# Fitting a minibinder to the ubiquitin-like domain of FUBI

How does a helix hold on to a small nonpolar patch ringed by both positive and negative charges? That is the problem posed by this site on the ubiquitin-like domain of the rabbit FUBI-ribosomal protein eS30 fusion protein. Valine, leucine and alanine lie exposed on its strands, with arginines and acidic side chains close by.

Target sequence: MQLFVRAQELHTLEVTGRETVAQIKAHVASLEGIAPEDQVVLLAGTPLEDEATLGQCGVEALSTLEVAGRMLGG

Starting binder, 93 residues: SKARRRRQYAIYANMLVNRALRSPEFASDPGARRVMRKLQKLFRELPRDLRMSPRQRRALARLSRRIIARMKKSGKSPQLIAQFARAFREILA

Predicted structure:
Amino acid sequence: MQLFVRAQELHTLEVTGRETVAQIKAHVASLEGIAPEDQVVLLAGTPLEDEATLGQCGVEALSTLEVAGRMLGG
Amino acid sequence: SKARRRRQYAIYANMLVNRALRSPEFASDPGARRVMRKLQKLFRELPRDLRMSPRQRRALARLSRRIIARMKKSGKSPQLIAQFARAFREILA
Repeated sequence: MQLFVRAQELHTLEVTGRETVAQIKAHVASLEGIAPEDQVVLLAGTPLEDEATLGQCGVEALSTLEVAGRMLGG
Repeated sequence: SKARRRRQYAIYANMLVNRALRSPEFASDPGARRVMRKLQKLFRELPRDLRMSPRQRRALARLSRRIIARMKKSGKSPQLIAQFARAFREILA
């Protein structure tokens, strides 16, 4: 199924639903250079846990995940 | 944990603020932009662990009420308003 990932750019990924959120973070890291530990992945405004699979999070075909990067403090 | 969740929502709220400041919807709304810039400054001043002092928490509470009210008055979409309101509520919870 197709999944949209919105970080700095919009990406389309082909997924099975068995992938973990940690695997999504690793993929975004390869695309945008943001370290996985600096990412927050959200579905409909809810942060997702690294260990959860996309299926466990209720991700469906054509869902959009938001990826927010951790800001550096002052 | 509750602290980790608050930090996650702080990261998310900062992204929403920065996105709003770049958006056409806010380009024509200088009142909302002024409040968004104050929110942006508040997030920039946070320490690396994103903990907020009591003063910073009070400032966030005040600014969040102001921006939500401004967005409603200027007719921003309910979905956009809900995104900000939820993020602020979770940080302040």

The starting binder lays helix 1 across the patch, where its Q8, I11, Y12 and M15 cover target V40, L42 and A68. At the edges, binder R4 and R19 pair with target E49 and E66, respectively.

All structures and binding effects described here come from computational prediction, not measurement. Each step makes one or more replacements in the incumbent, the best design so far.

Step 1. R4H and R19N in helix 1 accompany R86H in helix 4. Binder R4 and R19 form their salt bridges, R19 also rests against target R6, and R86 hydrogen-bonds to target T46. Predicted binding is greatly reduced, and the starting design stays. The variant cannot be placed reliably, so its contacts are unknown. Losing several polar anchors at once may be responsible, but no single replacement can be blamed.

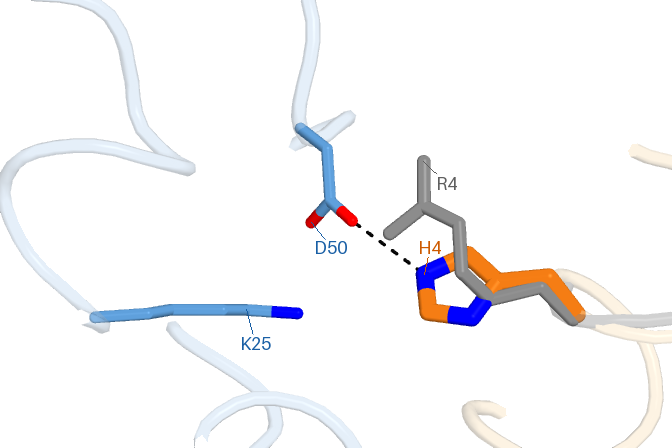
R4H near target K25 and D50, with the old binder overlaid on the new pose, the old side chain in gray, the new one in orange and target residues in blue. These views use one predicted model apiece and draw its polar contacts as dashes; a bond that most other predictions lack is treated as absent in the text.

Step 2. I11M and M15Y alter the middle of helix 1. Binder I11 lies against target V40, A68, G69 and R70, while M15 touches only target A68. The pair is predicted to be strongly beneficial and gives a new incumbent. M11 keeps the old contacts and adds target Q39. Y15 spreads over target A7, E66, V67 and A68, hydrogen-bonding to E66 and the R6 backbone, and binder Y12 also gains a hydrogen bond to target E66. Broader coverage with polar anchoring probably explains the gain, though the two replacements cannot be separated.

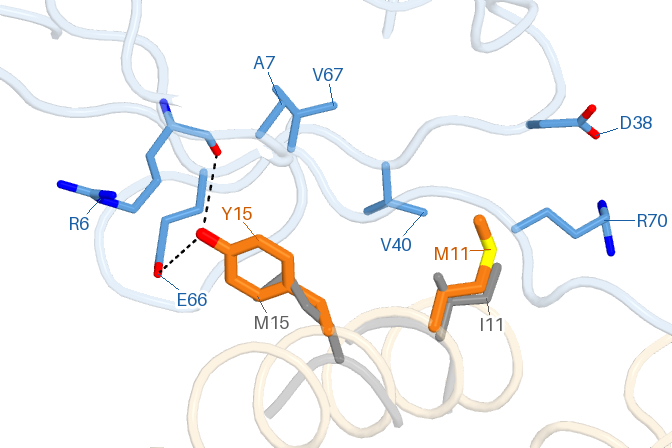
I11M and M15Y with target R6, A7, D38, V40, E66, V67 and R70.

Step 3. Q8D in helix 1 comes with Q83K and I91A in helix 4. Binder Q8 rests on target V40 and P47, Q83 grazes target E66, and I91 has no lasting contact. Predicted binding is slightly improved, and all three are carried forward. D8 keeps the same partners, K83 forms a salt bridge with target E66, and A91 stays off the interface. The new charge pair may help, but its share is unknown.

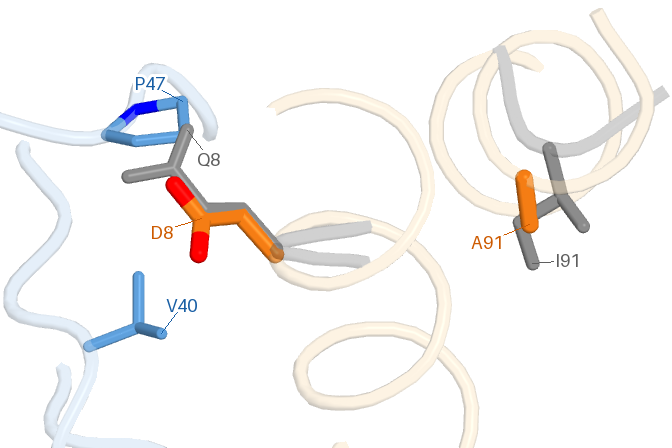
Q8D and I91A, shown with target V40 and P47.

Step 4. R48K changes a binder loop residue that pairs with target D38, leans on target R70 and L72, and hydrogen-bonds through its backbone to R70. The replacement is predicted to be neutral and is not kept. K48 retains the R70 packing and backbone bond but loses the other partners. Binder R7 takes over the bridge to target D38, which may compensate, while binder R19 loses its bridge to target E66.

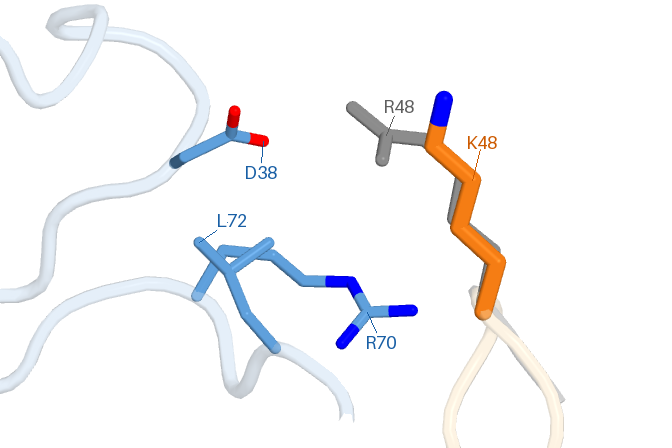
R48K beside target D38, R70 and L72.

Step 5. N14Q lengthens a helix 1 side chain that has no persistent contact with the target. Predicted binding is essentially unchanged, so the incumbent stands. Q14 hydrogen-bonds to target R70, but binder R19 and K83 lose their salt bridges to target E66. The gain and losses may cancel.

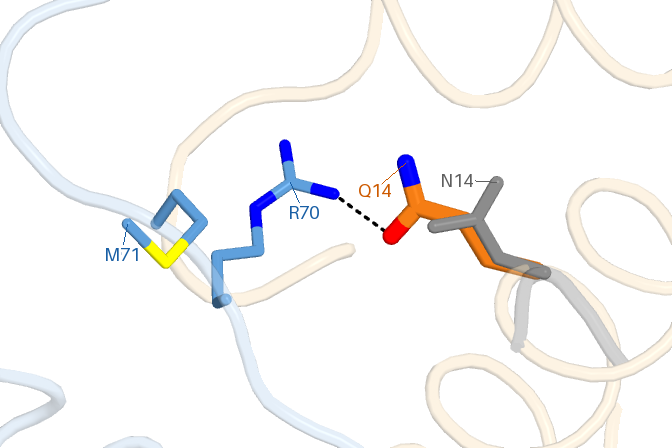
N14Q with target R70 and M71.

Step 6. D8K and M11V both fall in helix 1, where D8 sits on target V40 and P47, and M11 covers target Q39, V40, A68 and G69. Together they are predicted to be strongly deleterious, and neither is kept. K8 preserves the packing and adds a salt bridge to target E49, but V11 reaches only target V40 and A68. Binder Y12 and Y15 stop packing against target E66, and Y15 loses its bond to the target R6 backbone. A new charge pair apparently cannot offset a looser center.

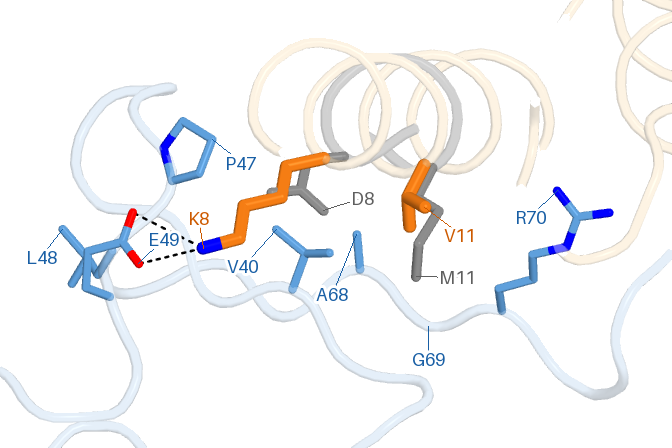
M11V and D8K with target V40, P47, L48, E49, A68, G69 and R70.

Step 7. R7Q and L16S in helix 1 join R86Q in helix 4. Binder R7 sits near the like charge of target R70, L16 brushes target E66, and R86 hydrogen-bonds to target T46. Predicted binding is reduced, leaving the incumbent in place. None of the new residues holds a steady contact, and binder K83 loses its bridge to target E66. The lost polar contacts may outweigh any relief from repulsion, and serine is also a poorer helix former than leucine.

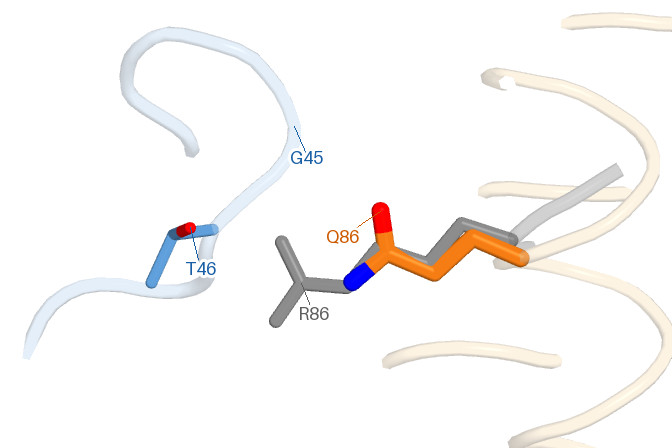
R86Q near target G45 and T46.

Step 8. D8E adds a methylene to the helix 1 acid that lies against target V40 and P47. This is predicted to be slightly beneficial, and the variant becomes the incumbent. E8 touches the same residues, so the contacts alone do not explain the gain. Its longer chain may fit them more comfortably, and glutamate generally suits a helix better than aspartate.

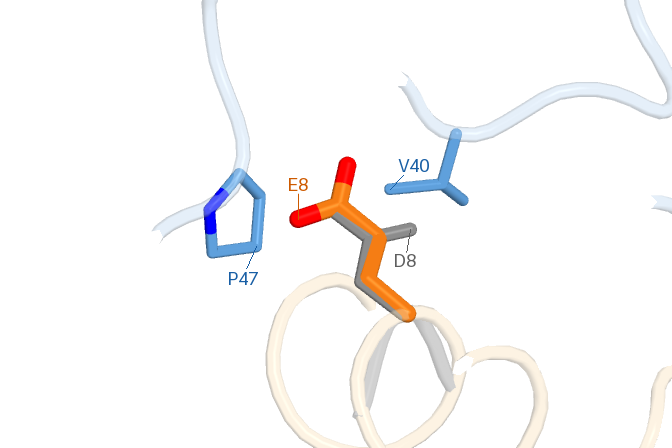
D8E against target V40 and P47.

Step 9. A10F, Y12L and Y15W redistribute the aromatic rings of helix 1. A10 skims target M71, while Y12 covers target L42 and G45 and hydrogen-bonds to E66. Y15 spans target A7 and E66 through A68 and bonds to the target R6 backbone. Predicted binding is sharply reduced, and the set is discarded. No dependable pose emerges from which to read new contacts. Removing both tyrosines is a plausible cause, though the bulk of F10 could also matter.

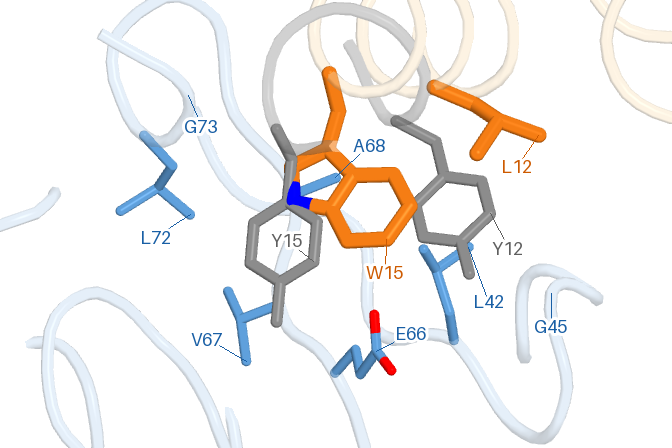
Y15W and Y12L with target L42, G45, E66, V67, A68, L72 and G73.

Step 10. R4E, A10L and M11V also lie along helix 1. R4 pairs with target E49, A10 lightly touches target M71, and M11 covers target Q39, V40 and A68 through R70. The combination is predicted to be deleterious, so the incumbent remains. E4 has no stable partner, L10 still only grazes target M71, and V11 misses target Q39 and G69. Binder R19 and R86 lose their polar links to target E66 and T46. Both the charge reversal and valine's shorter reach probably contribute.

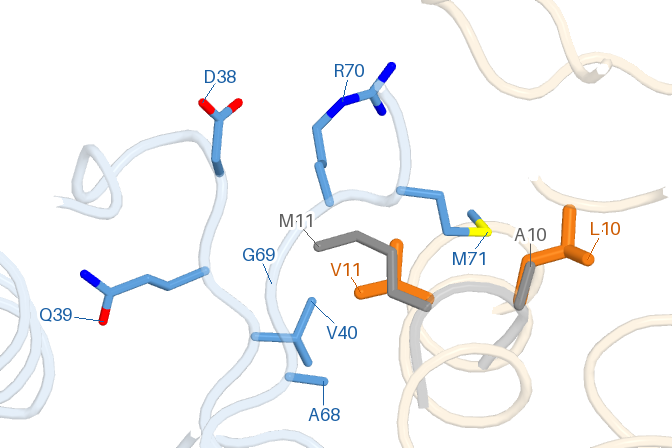
M11V and A10L with target D38, Q39, V40 and A68 through M71.

Step 11. E8N puts a shorter, neutral amide where the helix 1 glutamate meets target V40 and P47. Predicted binding is reduced, and E8 stays. N8 touches only V40. Binder R4 loses its bridge to target E49, Y9 its bond to the target G45 backbone, and M11 its contact with target R70. Since the similarly sized aspartate does reach P47, length is unlikely to be the whole reason, and charge or the seating of the helix may matter too.

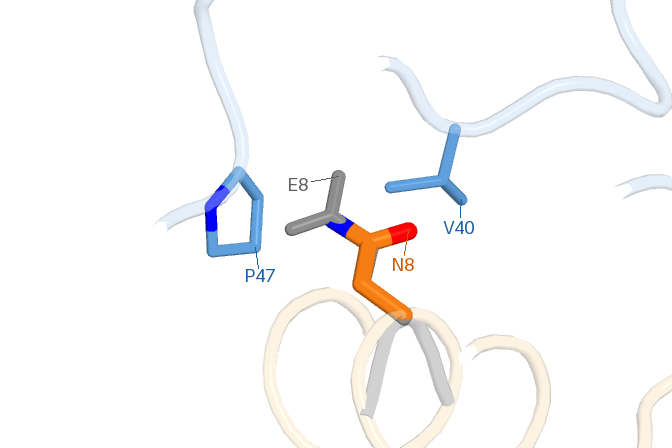
E8N beside target V40 and P47.

Step 12. M11I and Y15M restore starting residues in helix 1, alongside N14Q. M11 spans target Q39, V40 and A68 through R70, N14 now rests on target M71, and Y15 engages target R6, A7 and E66 through A68. The predicted effect is strongly deleterious, and nothing is carried forward. The binder shifts: I11 loses target Q39, Q14 hardly reaches target M71, and M15 contacts only target A68. Binder Y9 and Y12 lose their hydrogen bonds, and R4 switches from target E49 to D50. Because N14Q alone is neutral in step 5, the reversions are the likelier cause.

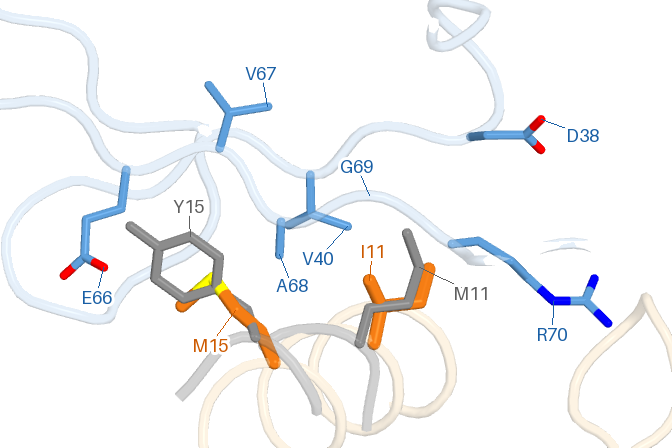
M11I and Y15M with target D38, V40 and E66 through R70.

Step 13. Y15W, on its own, enlarges the helix 1 ring that covers target A7 and E66 through A68 and bonds to the target R6 backbone. Predicted binding is reduced, so tyrosine is retained. W15 lies against target R6, E66 and A68 and bonds to the V67 backbone instead. Binder M11 loses target A68 and G69, and Y9 its bond to target G45, although binder N14 and N18 gain contacts with the target's tail. The larger ring seems to fit at its neighbors' expense.

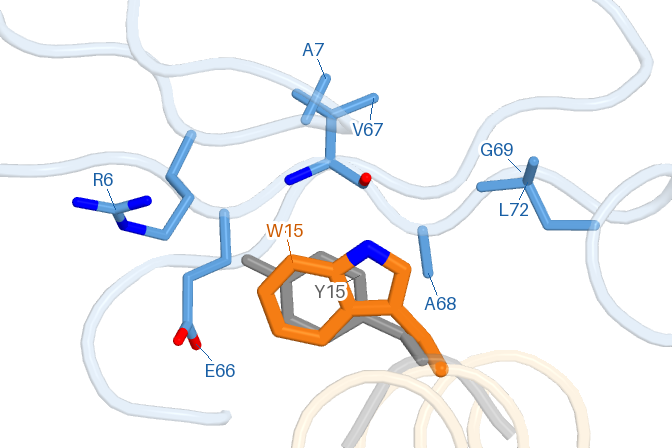
Y15W with target R6, A7, E66 through G69 and L72.

Step 14. R48W in the binder loop is paired with R86H in helix 4. R48 bonds through its backbone to target R70, close to that residue's positive charge, and R86 bonds to target T46. The pair is predicted to be deleterious and is not adopted. W48 keeps the backbone bond and rests against target R70 and G74, whereas H86 merely brushes target G45. Loss of the T46 bond is a reasonable suspect, as in step 7, but a cost from tryptophan cannot be excluded.

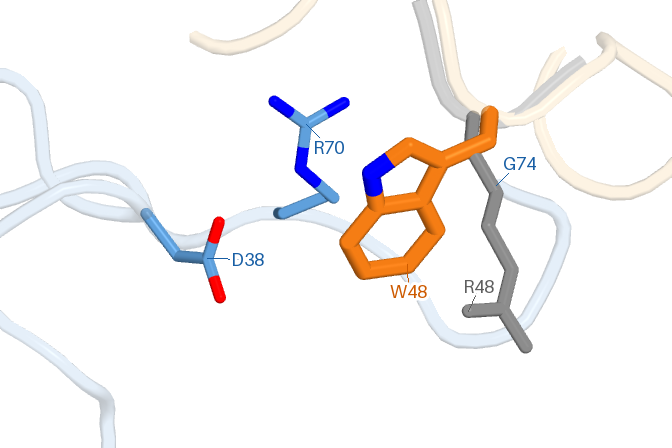
R48W near target D38, R70 and G74.

The best design overall is the incumbent from step 8, which differs from the start by Q8E, I11M, M15Y, Q83K and I91A. Its predicted binding is greatly improved, and its interface is modelled with confidence.

Final binder: SKARRRREYAMYANYLVNRALRSPEFASDPGARRVMRKLQKLFRELPRDLRMSPRQRRALARLSRRIIARMKKSGKSPQLIAKFARAFREALA

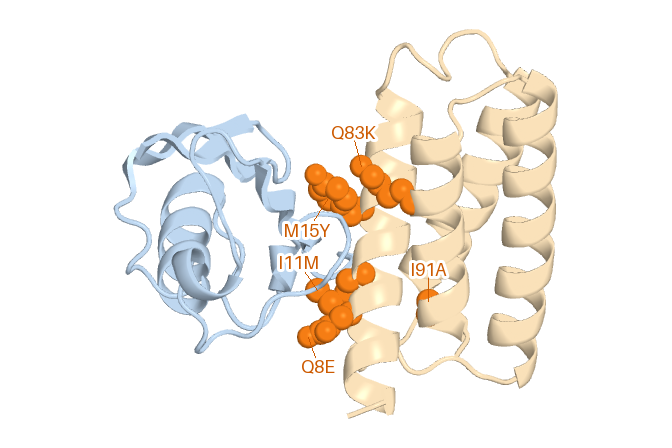
The final complex, with the target in pale blue, the binder in pale orange and side chains that differ from the start as orange spheres.

Against this target, the predictions favor a helix that covers the nonpolar strands and hydrogen-bonds along their edges. Binder positions 11, 12 and 15 carry the center: a long, flexible methionine over target V40 and A68, a tyrosine between target L42 and E66, and another tyrosine reaching the target R6 backbone. Glutamate is the preferred residue among those tried at binder position 8, against target V40 and P47, with binder Y9 bonding to the target G45 backbone nearby.

At the rim, the predictions favor keeping binder R4 and R86 for target E49 and T46, though neither is tested alone. Salt bridges to target E66 look more dispensable. They disfavor tryptophan at binder position 15 and asparagine at 8. On the evidence of combined replacements, they also disfavor beta-branched residues at 11 and methionine at 15. An added peripheral contact is not expected to make up for disturbed packing at the center.